# Substitutions in a minibinder against CyaY

The target was the iron-sulfur cluster assembly protein CyaY from Ralstonia nicotianae: MPPLTESEFLALADAELGRIERTVERAADEVDADIEIGRVGNVLTLEFDDGSKIIINSQTPMQELWVAARAGGFHFRRNDGRWVDTRSGEELYVALSRYVSQQSEVDVTLVAD

The starting design was a 63-residue minibinder: MSRLEEIRANAYAEIAKLNPEMREKGEYIAELFYNAVKEDGILTEDEFELYFEYALRVLRAAQ

This is the structural model for those sequences.
Amino acid sequence: MPPLTESEFLALADAELGRIERTVERAADEVDADIEIGRVGNVLTLEFDDGSKIIINSQTPMQELWVAARAGGFHFRRNDGRWVDTRSGEELYVALSRYVSQQSEVDVTLVAD
Amino acid sequence: MSRLEEIRANAYAEIAKLNPEMREKGEYIAELFYNAVKEDGILTEDEFELYFEYALRVLRAAQ
């Protein structure tokens, strides 16, 4: 399969940031957690009650989604329609569930639509 | 001037080249990344530079 063009990657990343936003909104509502969500350009921010943040953005030359969280900095690459951590191989929503649960101090499970 | 302040100043110089709507968005992102380095401790200075470069490309494309 040929590599993604820059335009194709941008579309997939933009769609994924939108999906993360909707998924976090839904999950936070279900468990009554206060998570402020902001999206500007390719940057998605989650802000928690304690003032801590998770920043999620796209990195076009690497064709990755990057996540900065209290737990650390993580990079996700698209593989077979999934985004997986480039080091651990962990799936994006599994990882995000853990990061969000840590910073919201409630069990939050993120399941992509 | 510290390196962090230099990175922030360079970001604002690029923001000034955007149309007014995109300047507001660029300033939001620059301050977000600045605080992420300075106060939150979740980004490095190198990451601020790199993250902002690609955020800026997205804002430029949206003009």
């Amino acid at each position: 399969m040929p590599p993604l063009t820059e335009s194709e990657f941008l579309a997939l990343a933009d769609a994924e940031l939108g999906r993360i936003e909707r998924t976090v909104e839904r999950a936070a509502d279900e468990v009554d957690a206060d998570i402020e969500i902001g999206r500007v350009g390719n940057v998605l921010t989650l802000e928690f009650d304690d003032g801590s943040k998770i920043i999620i953005n796209s990195q076009t030359p690497m064709q990755e989604l990057w996540v900065a969280a209290r737990a650390g900095g993580f990079h996700f690459r698209r593989n077979d329609g999934r985004w997986v951590d480039t080091r651990s191989g962990e799936e994006l929503y599994v990882a995000l569930s853990r990061y969000v649960s840590q910073q919201s101090e409630v069990d939050v499970t993120l399941v992509a639509d | 001037m510290s390196r962090l302040e230099e990175i922030r100043a360079n970001a604002y110089a690029e923001i000034a080249k955007l149309n007014p709507e995109m300047r507001e968005k660029g300033e939001y992102i620059a301050e977000l990344f600045y605080n992420a380095v300075k106060e939150d401790g979740i980004l490095t200075e190198d990451e601020f530079e790199l993250y902002f470069e690609y955020a800026l490309r997205v804002l430029r494309a949206a003009q």

The site lay mainly on the β-strands of CyaY. Helix 2 of the binder covered target V40, V43, T45, K53 and I55, the following loop reached target A68, and helix 3 ran past target W66, N57, Q59, P61 and N42. All structures and outcomes described here were computed, and binding was never measured.

Each round altered the running best and was compared with it. Residues belong to the binder unless assigned to the target.

## Round 1: F33I

F33I was predicted to impair binding severely. In the starting design, F33 on helix 2 rested against target V43, whereas the isoleucine variant could not be placed reliably on the target. The shorter, branched side chain may have left unfilled the space held by the ring. F33 was retained.

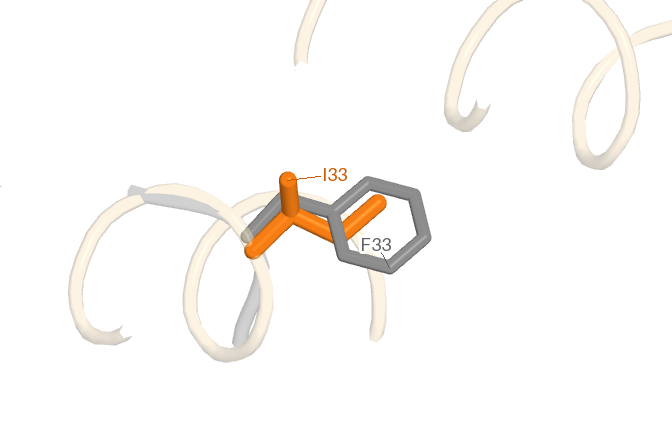
F33I, with the old binder superposed on the new pose, the old side chain gray and the new one orange; target residues, blue in close-ups, are too distant to be drawn here. Each close-up shows one of several predicted models, with close polar atoms joined by dashes; only those that persist from model to model count as bonds in the text.

## Round 2: A55S

When A55S was modeled, the complex was greatly destabilized. A55 on helix 3 had only grazed target N42 and V43, yet adding a hydroxyl left the binder without a dependable pose. With no reliable new contacts to inspect, the cause remained unclear. The starting design stayed the running best.

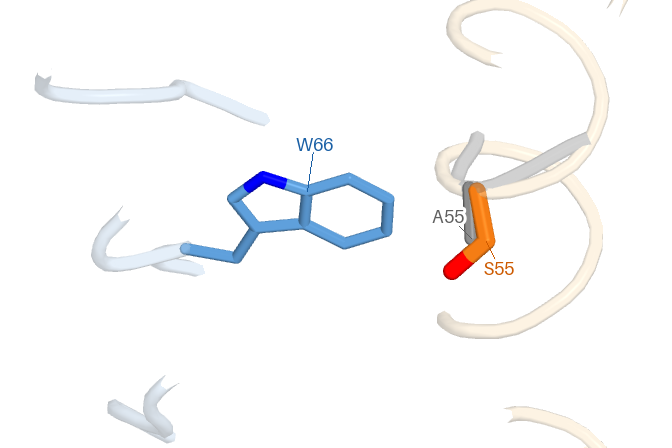
A55S, with the old binder superposed on the new pose and target W66 drawn.

## Round 3: Y51W

Y51W was computed to be highly favorable for binding. The tyrosine on helix 3 had lain against target N57 and W66. Tryptophan kept both partners and also reached target I55 and A68, suggesting that its larger, less polar ring covered this hydrophobic part of the sheet more fully. The substitution was carried forward.

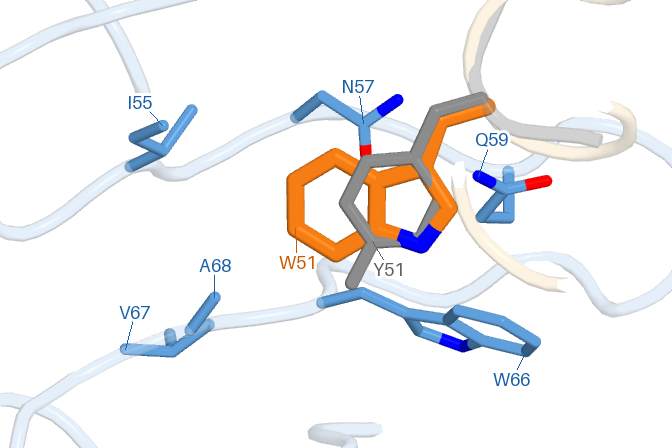
Y51W with target I55, N57, Q59, W66 and A68.

## Round 4: L50A

Against the running best, L50A likely lost on binding in the model. L50 on helix 3 had leaned on target W66, while alanine only brushed target Q59. Elsewhere, Y54 gained contacts with target L10 and Q59 and a hydrogen bond to target T60, and V58 left target G41. The gains apparently did not repay the lost packing on the indole ring, and L50 was kept.

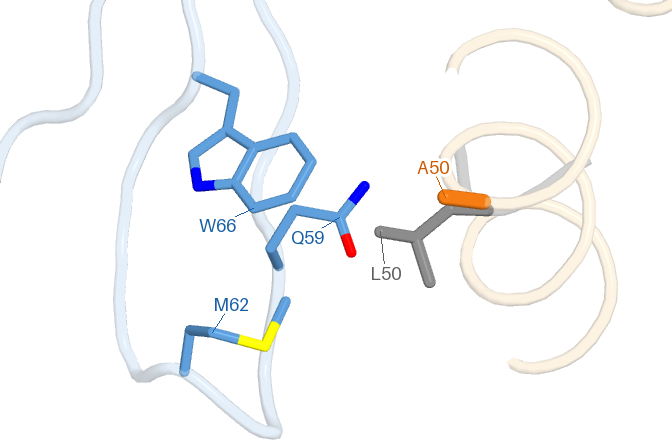
L50A with target Q59, M62 and W66.

## Round 5: W51M and A55S

In the modeled complex, the variant with W51M and A55S bound more favorably than the running best. Methionine kept only target W66 among the tryptophan's partners, while serine formed a hydrogen bond to target N42. I42 also gained contact with target A69, and Y54 with target Q59.

A55S had fared very poorly beside Y51, so its effect appeared to depend on its neighbor. A flexible methionine one turn away may have let the hydroxyl reach its partner, although neither substitution could be credited alone. Both were carried forward.

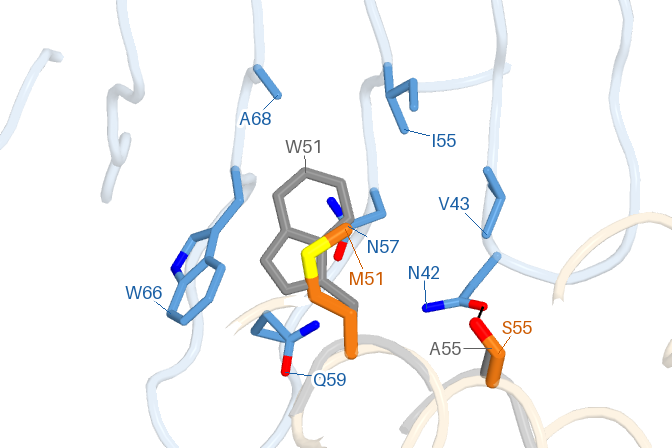
W51M and A55S with target N42, V43, I55, N57, Q59, W66 and A68.

## Round 6: Y28K

For Y28K, the prediction was that binding deteriorated sharply. Both tyrosine and lysine on helix 2 touched target V40, so the contacts alone did not explain the result. A broad aromatic ring plausibly shields a valine better than a flexible, charged chain does. Y28 was retained.

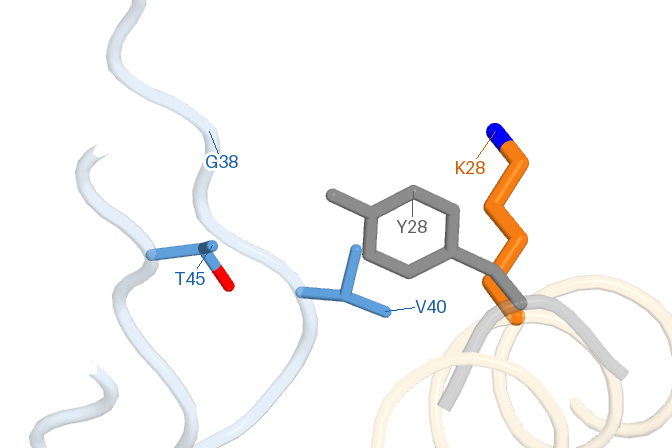
Y28K with target G38, V40 and T45.

## Round 7: N19S and L50M

Together, N19S and L50M were predicted to impair binding. Position 19, in a loop, made no persistent contact with the target as either residue. M50 still met target W66, as leucine had, but I42 lost target A69. Leucine's compact shape may have suited the site better, though an indirect effect of N19S could not be excluded. Neither substitution was kept.

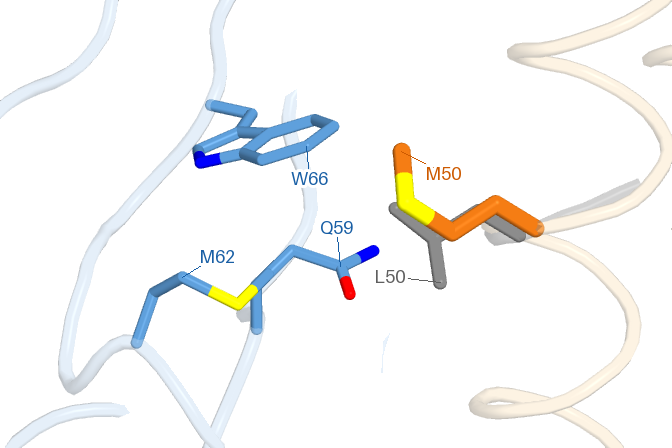
L50M with target Q59, M62 and W66.

## Round 8: M51T and S55T

Modeling M51T with S55T gave a strongly destabilized complex. T51 exchanged packing against target W66 for a hydrogen bond to target Q59. T55 lost the serine's hydrogen bond and only skimmed target N42 and V43. L50, Y54 and V58 also parted from target W66, Q59 and N42, respectively. The two β-branched residues may have unsettled helix 3, but their effects were not separated. Both were discarded.

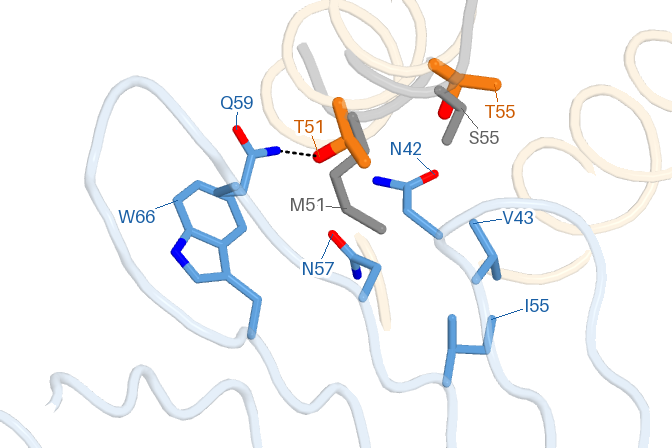
M51T and S55T with target N42, V43, Q59 and W66.

## Round 9: L50A

L50A, now alongside M51 and S55, was computed to be highly unfavorable for binding. Contact with target W66 again gave way to a glancing approach to target Q59. The penalty was larger than in round 4, perhaps because the leucine mattered more once the large ring at position 51 was gone. The running best was unchanged.

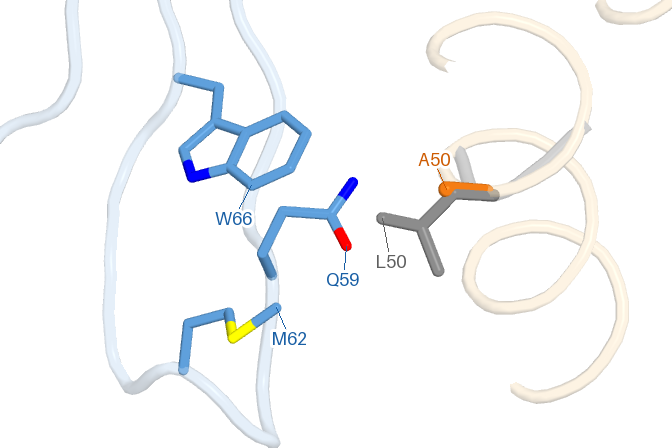
L50A with target Q59, M62 and W66.

## Round 10: F33L

Against the running best, F33L lost by a wide margin in predicted binding. Leucine did not maintain the ring's contact with target V43 or find another lasting partner, and L50 came away from target W66. Leucine is hydrophobic and well suited to helices, so the result pointed to a need for phenylalanine's reach or flat shape. F33 stayed.

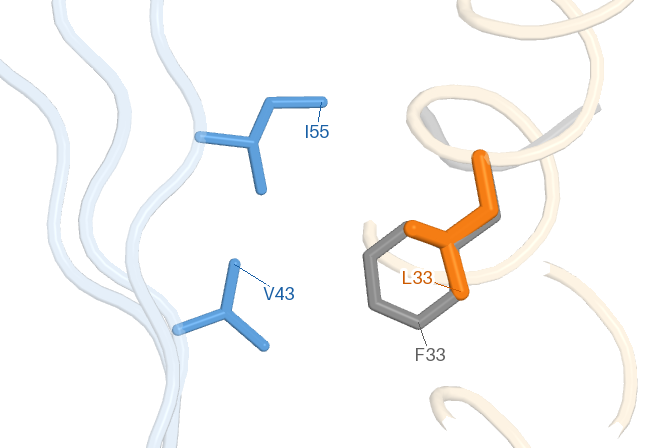
F33L with target V43 and I55.

## Round 11: F33V and Y54M

In the modeled complex, the variant with F33V and Y54M bound far less favorably than the running best. V33 lost contact with target V43, while M54 on helix 3 kept target Q59 and traded target P61 for T60. M51 shifted from target W66 to target V43 and I55, and the L50 backbone formed a hydrogen bond to target Q59.

The earlier results at position 33 made F33V a plausible cause, but the contribution of Y54M was unresolved. Neither was carried forward.

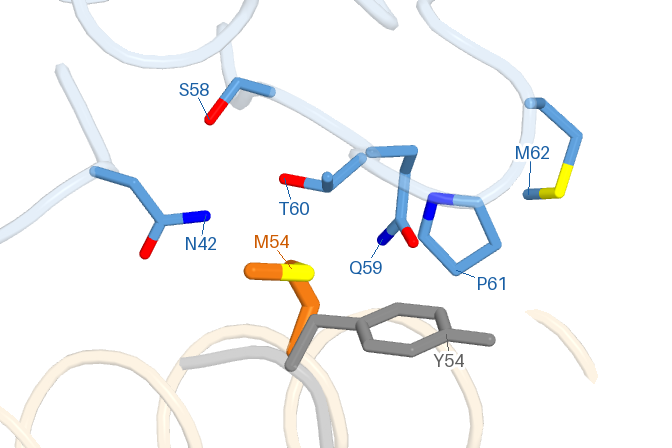
Y54M with target N42, Q59, T60 and P61.

## Round 12: L32I

With L32I, predicted binding deteriorated. L32 on helix 2 had spanned target K53 and I55, whereas isoleucine touched only the latter. The two side chains have the same volume, so branching nearer the backbone probably cost the reach needed to meet the lysine. L32 was retained.

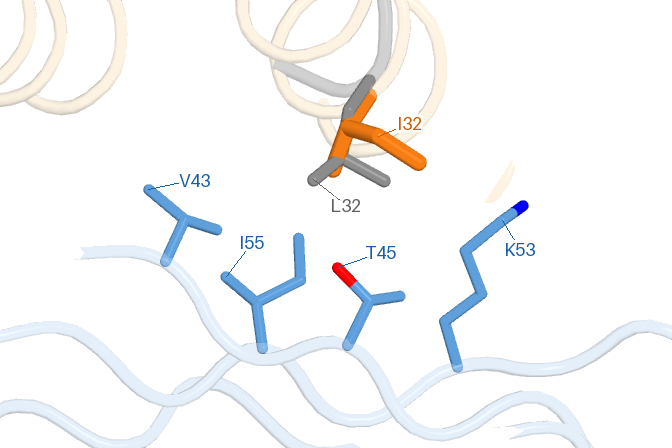
L32I with target V43, T45, K53 and I55.

## Round 13: M51H

M51H was predicted to impair binding. Histidine preserved methionine's contact with target W66, lay against target Q59 and formed hydrogen bonds to target N57 and Q59. L43 gained target W66, but L50 lost it, and I42 lost target A69. The new hydrogen bonds may not have repaid the cost of removing water from a polar ring. M51 was kept.

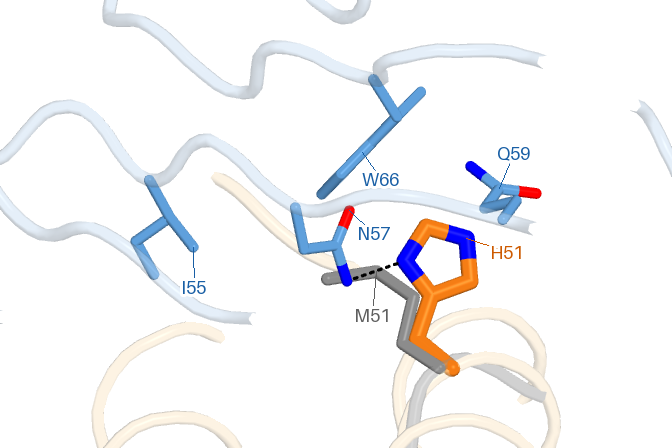
M51H with target I55, N57, Q59 and W66.

## Round 14: M51F

When M51F was modeled, the stability of the complex was essentially unaffected. Phenylalanine kept target W66 and added target Q59. E47 met target W66 in place of L50, and I42 lost target A69. The same losses had accompanied histidine, suggesting that a nonpolar ring was better tolerated here than a polar one. The running best retained M51.

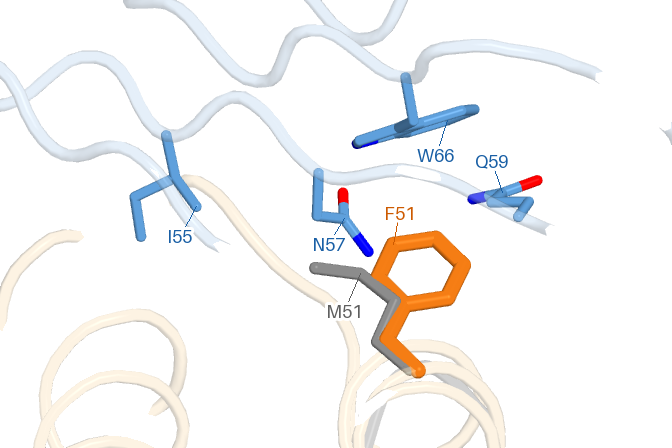
M51F with target I55, N57, Q59 and W66.

## Round 15: V58L

V58L was computed to be slightly favorable for binding. Valine, toward the end of helix 3, had rested on target N42. Leucine held that contact and extended to L10 on a target helix. The added hydrophobic contact, and perhaps leucine's greater preference for helices, could account for the small gain. V58L was carried forward.

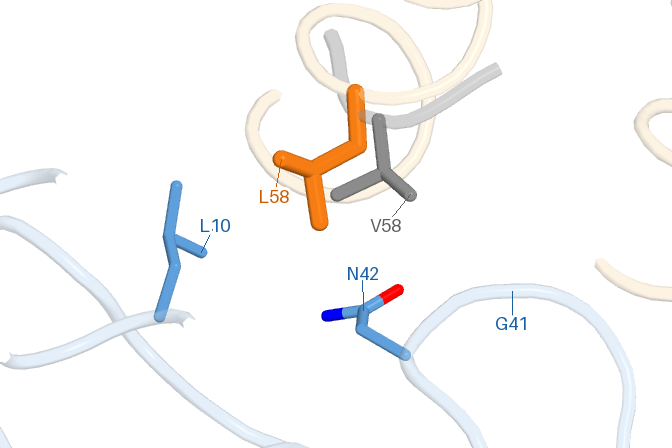
V58L with target L10, G41 and N42.

## Round 16: D40E

Against the running best, D40E roughly tied on predicted binding. Glutamate on helix 2 preserved aspartate's salt bridge to target K53, added a hydrogen bond to that residue's backbone and lay against target S52 and K53. R57 also formed a salt bridge with target E6. However, L32 lost target T45 and I42 lost target K53, which may have offset the additions. D40 was retained.

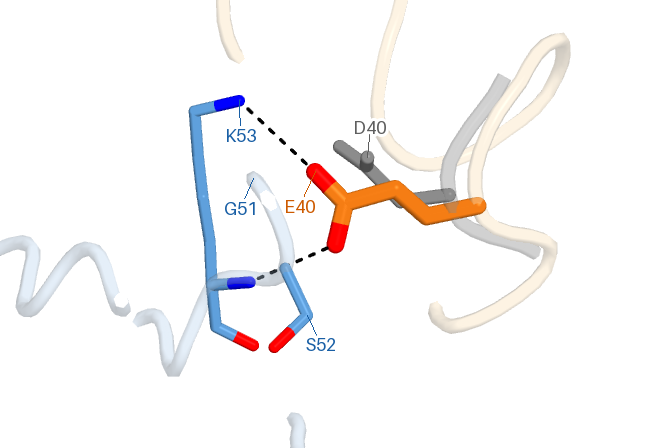
D40E with target G51, S52 and K53.

## The design with Y51M, A55S and V58L

The best design overall came from round 15: MSRLEEIRANAYAEIAKLNPEMREKGEYIAELFYNAVKEDGILTEDEFELMFEYSLRLLRAAQ

It differed from the start by Y51M, A55S and V58L. Its predicted binding was far better, and its interface was modeled with confidence.

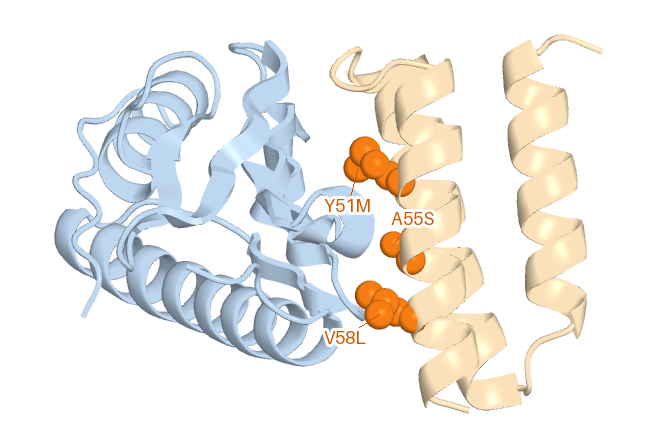
The whole final complex, with the target pale blue, the binder pale orange and the side chains introduced by Y51M, A55S and V58L as orange spheres.

## What CyaY wants from a binder

On helix 2, the predictions favored aromatic residues over the hydrophobic face of the sheet, with Y28 against target V40 and F33 against target V43 and I55. Leucine was preferred to isoleucine at position 32, beside target T45, K53 and I55. Either acidic residue at position 40 paired with target K53. K25, I29, I42 and L43 also lined the final interface but were never varied.

On helix 3, they favored L50 and a sizable nonpolar residue at position 51, methionine or phenylalanine, near target W66. Serine at position 55 supplied a hydrogen bond to target N42 when introduced with M51, but was strongly disfavored beside Y51. Y54 covered target Q59 and P61, although it was never tested alone, and leucine at position 58 gave a slight advantage while reaching target L10.

The predictions argued against smaller aliphatic residues at position 33, lysine at 28, alanine at 50, histidine at 51 and paired threonines at 51 and 55. Overall, they favored preserving close nonpolar packing on the sheet, since extra hydrogen bonds or salt bridges did not reliably improve computed binding.